# A nanobody on a PAS domain-containing protein

The binder covers a patchwork of loops, short helices and strands on its target, a PAS domain-containing protein from Lactobacillus delbrueckii. All structures and outcomes here are computed predictions of the interface, and none is measured.

Target: MEVEQAEEKARPALTDSFIEFAEGSLSYEQLSAVLDLLTLDLVFVDKDDVIRYFGGSCGFYPHSKNDLSMNLFSIHMPKSVSKVKAIVDDLRSGRKDKHAFWFEVRGRFVYIQYLAVRNKAGEYLGVLEVLQDITDLRALQGKKKEL

Starting nanobody: QVQLVESGGGPVEAGGSLRLSCAASGRTNEDYDYAWFRQAPGKEREFLSVLILFLDRISIADSVKGRFTMSRDPAKITVYLQMNGLKPEDTAVYYCAATNPDQFRDVYGGKGYADWGQGTQVTVSS

Here is the predicted structure of the unmutated complex.
């Protein structure tokens, strides 16, 4: 009966962890797997400057679960703290939505972004750090449109 | 290659403090990360801390957080491990290690480190 199958479709809300987005939904398992495939390193720091999440698969920056729940500034050497605080202050205040830095290290070209994260109401949720090894991207030449 | 020499180990009473030093020489620059590990008899090598130099960031293992801190001398290529509130369980050989500049691996398990010091013994008596 179609009514019973419609009620069975509602069961995922009772037993499954589905996350609804404006443009679709993902299970926890799907979201976790997708984030882990991104060829970059992610760090999310919440509105209270607390490190909450590491993601991605670049492996360029060694992630440490030991840093989860730590204050962002406490994991920086004292000489760097003022710069990090200035970056965060710009993002929190809305003076900038992004800071970006790039340099060569360990024979690779690294691109780092600090992005302000806001909800749809414009409220500050924190900072997303995105680190990319763009060495191979910078070396691409020509085109590749075939398998 | 980086040559690493640890010092500052020795006997200490429980509750005491020690400061370990790791002098780095040879090909030392901002490409290298420096770490402290320890190994107690009959146990696997344990990660303690890492300085990710190009980001000027330090990560410390939960097991010693609040008691151990890591620092460096900005004028020299020397990293330190300050150990406070020492316990008999902290008795181990302490190693300094540096990452190979050609590796972008998870270094918390020790596999990503190409250069190791000889180790310094710390013995905490009760």
């Amino acid at each position: 009966m179609e009514v019973e199958q419609a009620e069975e479709k509602a069961r995922p809300a009772l037993t499954d962890s589905f996350i609804e987005f404006a443009e679709g939904s993902l299970s926890y398992e799907q979201l976790s797997a997708v984030l882990d495939l991104l060829t970059l390193d992610l760090v999310f720091v919440d509105k209270d400057d607390v490190i909450r999440y590491f993601g991605g698969s670049c492996g360029f920056y060694p992630h440490s679960k030991n840093d989860l729940s730590m204050n962002l500034f406490s994991i920086h050497m004292p000489k760097s703290v003022s710069k990090v605080k200035a970056i965060v202050d710009d993002l929190r205040s809305g003076r900038k939505d992004k800071h970006a830095f790039w340099f060569e290290v360990r024979g690779r070209f690294v691109y780092i972004q600090y992005l302000a994260v806001r909800n749809k109401a414009g409220e500050y949720l924190g900072v997303l750090e995105v680190l990319q090894d763009i060495t191979d991207l910078r070396a691409l030449q020509g085109k590749k449109k075939e398998l | 290659q980086v040559q690493l020499v640890e010092s500052g180990g020795g006997p200490v009473e429980a509750g005491g403090s020690l400061r370990l030093s790791c002098a780095a020489s040879g090909r030392t620059n901002e490409d290298y990360d420096y770490a402290w590990f320890r190994q107690a008899p009959g146990k696997e090598r344990e990660f303690l801390s890492v300085l990710i130099l190009f980001l000027d960031r330090i990560s410390i293992a939960d097991s010693v957080k609040g008691r151990f801190t890591m620092s460096r001398d900005p004028a020299k290529i020397t990293v330190y491990l300050q150990m406070n509130g020492l316990k008999p369980e902290d008795t181990a050989v302490y190693y300094c290690a540096a990452t190979n500049p050609d590796q972008f691996r998870d270094v918390y398990g020790g596999k990503g480190y190409a250069d190791w010091g000889q180790g310094t013994q710390v013995t905490v008596s009760s």

Numbering runs sequentially along each chain, without an antibody scheme. Initially, binder CDR1 meets target V105 and R106, CDR2 stretches from target F60 to S80, and CDR3 lies along the target loop around P62. Every replacement is in the binder. Each mutant is built from and compared with the template, the best design up to that point.

## The CDR loops across the target face

Do R57I, F104L, R105S and Y108H confer improved recognition of the target?

Prediction: No, recognition worsens. In the template, binder R57 hydrogen-bonds to target Y61 and H76 and pairs with target E129, while binder F104 and Y108 rest on the target loop. The mutant cannot be placed reliably, so its contacts offer no explanation.

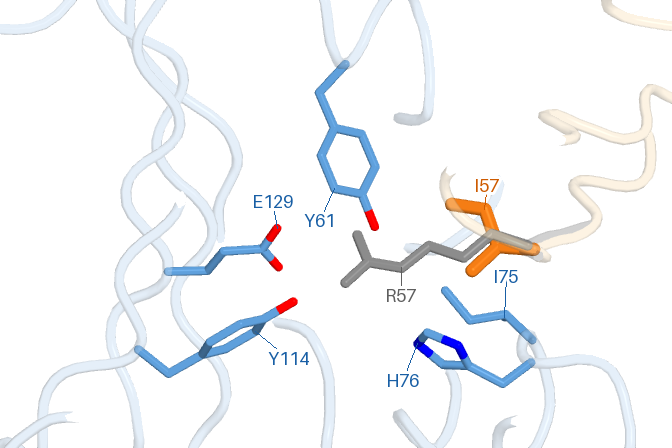
R57I near target Y61, H76 and E129, with the old side chain gray, the new one orange and target residues blue. Throughout, dashed lines are the polar contacts of just the one model drawn; only those that persist from model to model count as bonds in the text.

How would D31W, D56I, F104E and V107M change the binder's engagement with the target?

Prediction: They weaken it greatly, leaving no dependable pose. Isoleucine cannot repeat binder D56's side-chain hydrogen bond to target S80, and glutamate puts charge where a ring met target F60. Either might contribute.

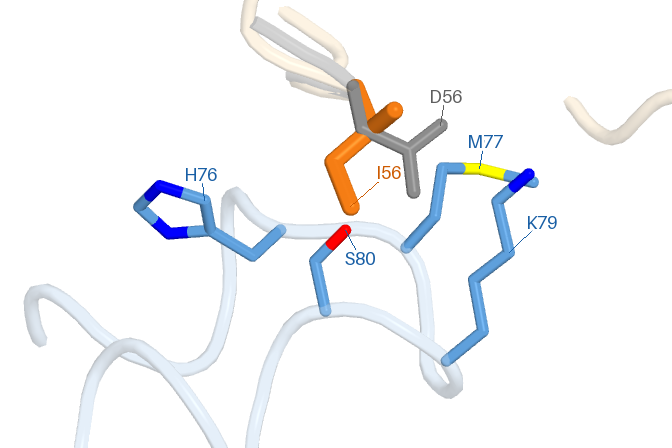
D56I near target M77, K79 and S80, with the mutant laid onto the template's pose.

By your best estimate, do T28I, E30D and Y108K strengthen, weaken or preserve binding?

Prediction: They weaken it, and the pose is uncertain. Binder T28 and E30 had little or no contact, so a plausible cause is losing the Y108 ring that lay along target P62, H63 and S64.

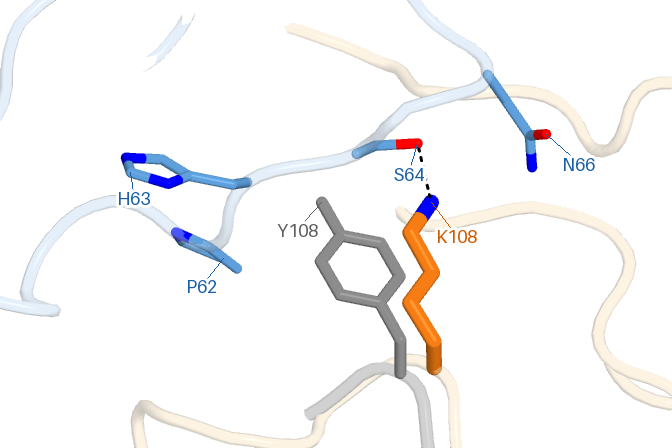
Y108K beside target P62, H63, S64 and N66.

## CDR2 and the target's helical edge

Do D56E, R57I, D102Q and Q103P improve recognition?

Prediction: Yes, recognition improves, and this mutant becomes the template. Binder E56 keeps the backbone hydrogen bond to target M77. Binder I57 trades arginine's polar bonds for nonpolar contact with target Y61, I75 and H76. In CDR3, Q102 grazes target G59, P103 meets target F60, and F104 gains a backbone bond to target G59. These gains may outweigh the loss of binder D33's salt bridge to target R106. R57I also appeared in the first mutant, so its companions evidently matter.

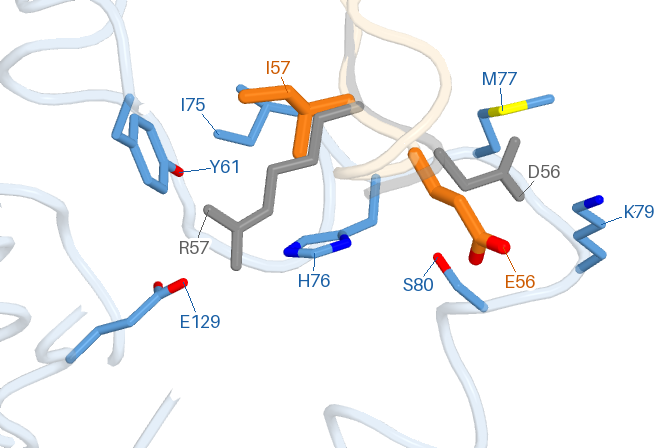
D56E and R57I among target Y61, I75, H76, M77 and S80.

How would I57R, P101D and Y108K change engagement?

Prediction: They weaken it. Binder R57 recovers its polar bonds but leaves target I75. Binder D101 loses proline's contact with target V105 and R106, and K108 keeps only a hydrogen bond to target S64. Although binder D33 regains its salt bridge, the lost packing apparently matters more.

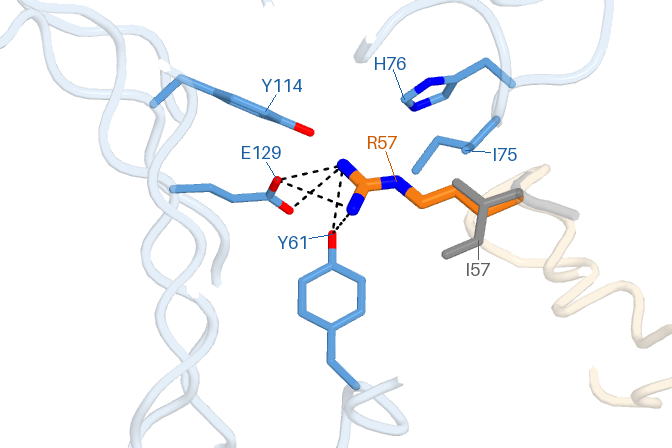
I57R near target Y61, I75, H76 and E129.

What is your best estimate for binding with F54L, E56R, N100Y and F104W?

Prediction: It weakens sharply, and no trustworthy pose emerges. Leucine may cover target F60, F103 and V105 less well than binder F54 did, and arginine at binder 56 could be repelled by target K79.

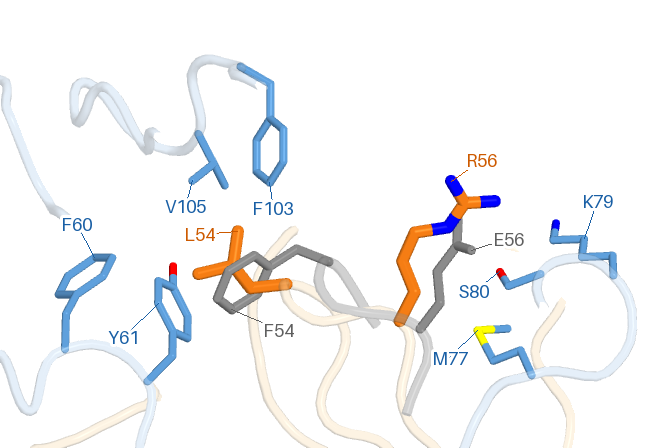
E56R and F54L near target F60, M77, K79, F103 and V105.

## The target loop from S57 to S64

Is the target better recognized with F54Y, Y108F and G109E?

Prediction: Yes, and all three pass into the template. Binder Y54 keeps its ring against target F60, F103 and V105, while its new hydroxyl allows a hydrogen bond to the target F60 backbone. Binder F108 gives up a hydrogen bond to target S64 but spreads across target P62, H63 and S64. Binder position 109 makes no lasting contact before or after. The rings are the likelier contributors, though neither is tested alone.

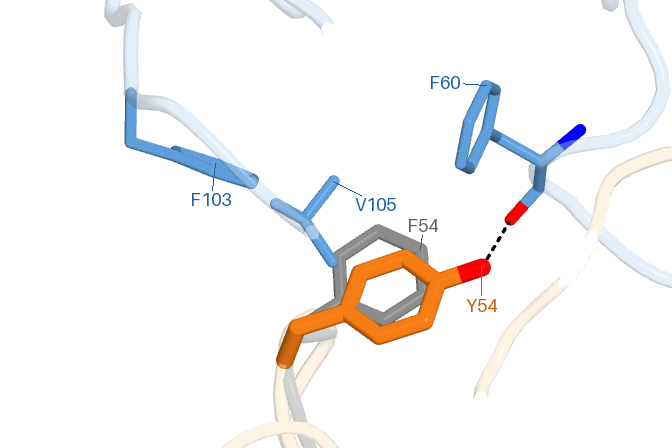
F54Y beside target F60, F103 and V105.

What would P101D, Q102Y and F104L do to engagement?

Prediction: They strengthen it, giving a new template. Where glutamine only brushed target G59, binder Y102 lies against target F60, R108 and D133 and hydrogen-bonds to target D133 and the C58 backbone. Tyrosine suits such a mix of greasy and polar neighbors. Binder L104 keeps the backbone bond to target G59 and now touches target P62. Binder D31 and D101 bond to target R106 through their backbones, and D33 pairs with it again. P101D and F104L each appeared in a weaker mutant earlier, so they may depend on context.

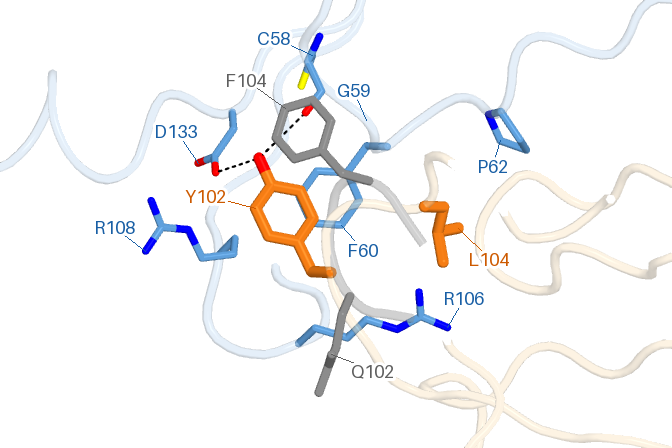
F104L and Q102Y among target C58, G59, F60, P62, R108 and D133.

Would you estimate that I57Y, N100K, Y102M and V107G strengthen, weaken or preserve binding?

Prediction: They weaken it greatly. Binder Y57 gains a hydrogen bond to target D67 but leaves target Y61 and H76. Binder M102 retains only the contact with target F60. New bonds elsewhere, including one from binder K100 to target R106, seem not to compensate.

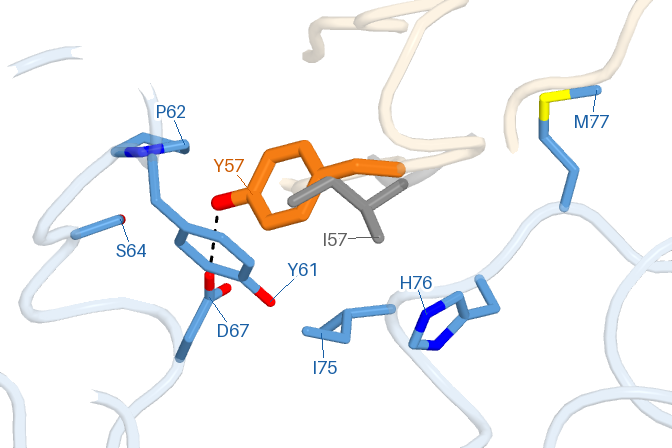
I57Y near target Y61, P62, D67, I75 and H76.

Do I52Q, N100D, V107L and F108G confer improved recognition?

Prediction: No, recognition is far worse. Binder L107 gains contact with target P62, but Q52 nearly loses it, and G108 has no side chain to cover target P62 to S64. Binder Y54 also parts from target F60. Stripping nonpolar cover from this loop is probably costly.

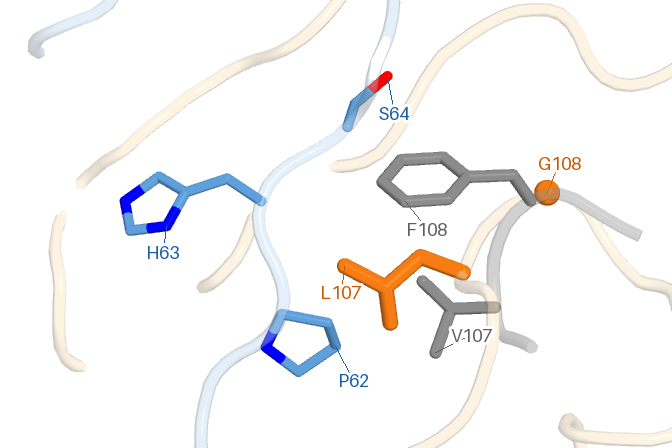
F108G and V107L beside target P62, H63 and S64.

How would I58S, N100V, Y102E and R105G alter engagement?

Prediction: They weaken it substantially. Binder S58 keeps the backbone bond to target I75 but loses isoleucine's contact with target M77. Binder E102 forms a salt bridge with target R106 while giving up tyrosine's hydrogen bonds, and G105 drops arginine's bond to the target S57 backbone. The new charge pair appears a poor exchange.

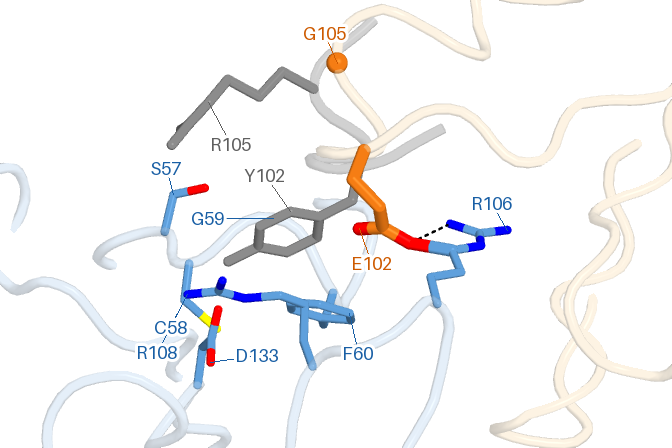
Y102E and R105G near target S57, C58, F60, R106 and D133.

## Target R106 and the surrounding contacts

What is your best estimate of binding after D33V, Y34M and A114N?

Prediction: It is much weaker. Valine cannot keep binder D33's salt bridge to target R106, and binder D31 and Y54 lose touch with that arginine too. Binder positions 34 and 114 make no stable target contact, though they might affect loop shape.

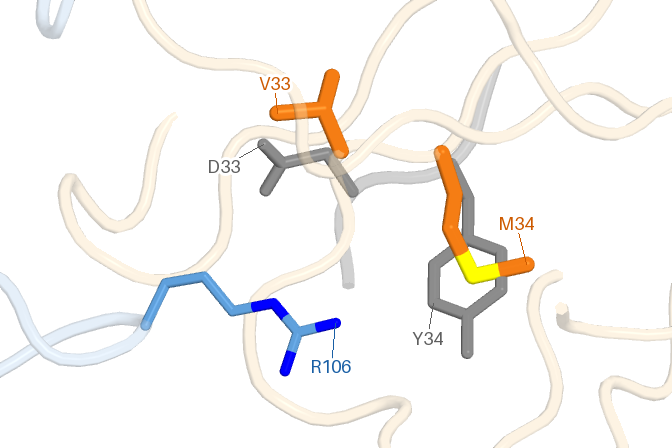
D33V and Y34M shown with target R106.

Does recognition improve with L51P, L55V, E56D and L104K?

Prediction: No, it worsens markedly. Binder V55 and D56 keep their predecessors' contacts. However, binder P51 leaves target M77, and K104 loses the backbone bond to target G59. Binder I58 also loses its backbone bond to target I75, so proline may be distorting CDR2.

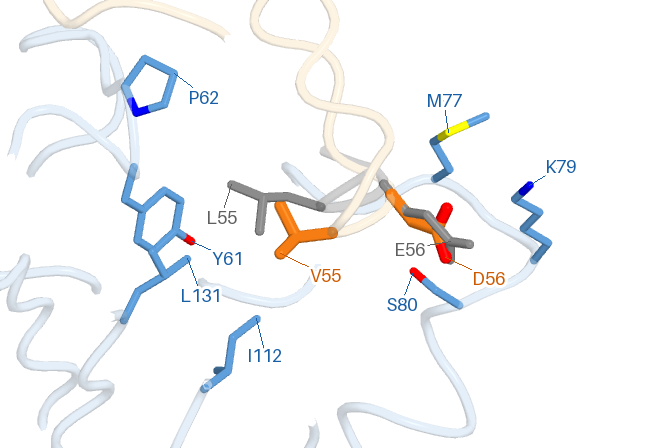
E56D and L55V near target Y61, M77, K79 and S80.

How would D33Y, T99R and R105Y affect engagement?

Prediction: They weaken it greatly. Binder D33 and T99 had bonded to target R106, and binder R105 to the target S57 backbone. None of the new side chains finds a lasting partner, suggesting that bulk cannot substitute for those polar bonds.

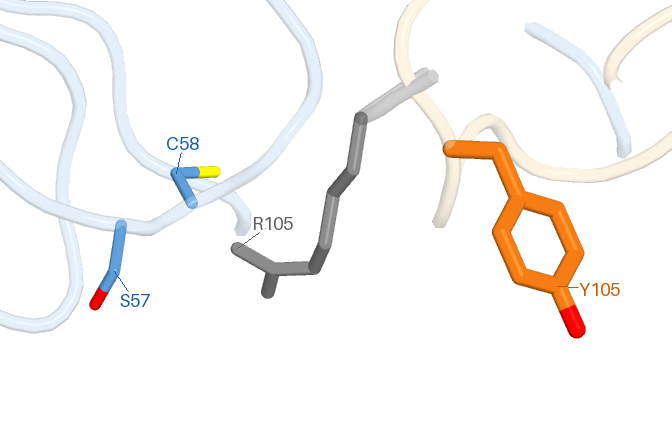
R105Y near target S57 and C58.

By your estimate, do I52Y, Y102R and R105K strengthen, weaken or preserve binding?

Prediction: They weaken it considerably. Binder Y52 still touches target P62. Binder R102 pairs with target D133 but sits close to target R108, where like charges probably repel. Binder K105 keeps arginine's charge yet loses its bond to target S57, perhaps because it is shorter.

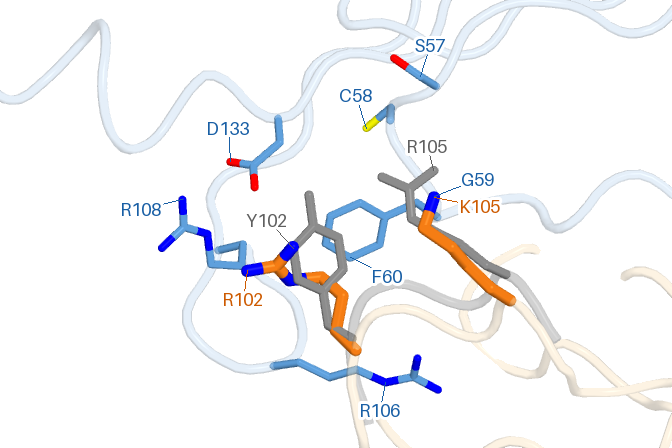
Y102R and R105K near target S57, F60, R106, R108 and D133.

Do D33G, Y54M and L55G improve recognition?

Prediction: No, it is far poorer, with no reliable pose. The replacements remove the acid facing target R106, the ring against target F60 and the leucine against target Y61. The glycines may also loosen both binder loops.

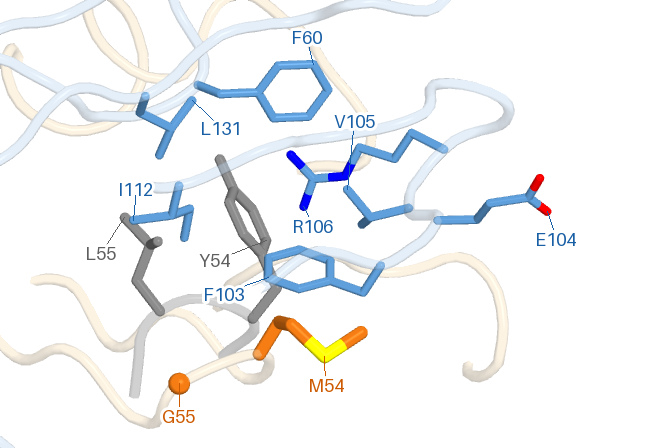
Y54M and L55G near target F60, F103, V105 and R106, with the mutant laid onto the template's pose.

How would D31I, D101E and R105P change engagement?

Prediction: They weaken it. Binder I31 and E101 lose the backbone bonds to target R106, binder D33's salt bridge goes too, and P105 no longer reaches target S57. Binder Y32 moves against target V105 and R106, apparently without making up the loss.

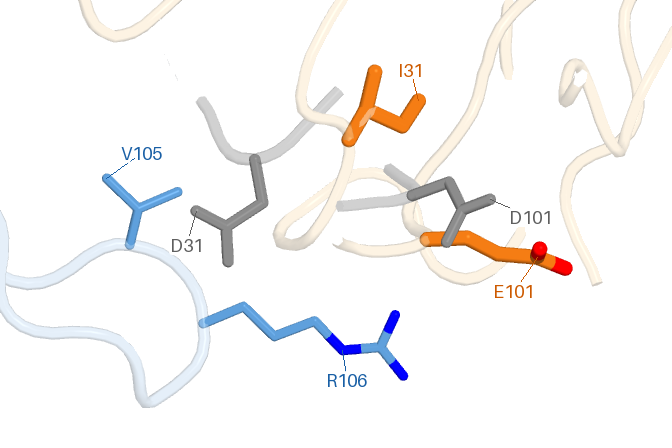
D31I and D101E near target V105 and R106.

## The whole interface

The best design is the template reached with P101D, Q102Y and F104L. Relative to the start, it carries F54Y, D56E, R57I, P101D, D102Y, Q103P, F104L, Y108F and G109E. It is predicted to bind far better, with a confidently modelled interface.

Final nanobody: QVQLVESGGGPVEAGGSLRLSCAASGRTNEDYDYAWFRQAPGKEREFLSVLILYLEIISIADSVKGRFTMSRDPAKITVYLQMNGLKPEDTAVYYCAATNDYPLRDVFEGKGYADWGQGTQVTVSS

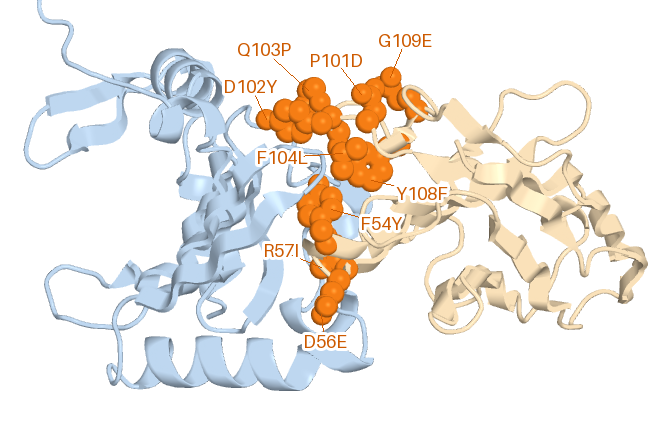
The final complex, with the target pale blue, the binder pale orange and side chains that differ from the start as orange spheres.

Because replacements always came in groups, preferences at single positions are inferences. The predictions favor tyrosines at binder 54 and 102, which both touch target F60 and add hydrogen bonds, and phenylalanine at binder 108 along target P62 to S64. They favor aliphatic side chains at binder 51 and 58 against target M77, at 55 and 57 against target Y61, and at 52 and 104 against target P62. Backbone bonds from binder 56, 58 and 104 to target M77, I75 and G59 hold these segments in place.

For charge, the predictions favor an acid at binder 56 near target K79, aspartates at binder 31, 33 and 101 around target R106, and arginine at binder 105 reaching the target S57 backbone. They disfavor charge at binder 102, 104 or 108, glycine in place of contacting side chains, proline at binder 51, and giving up well-seated packing for a salt bridge.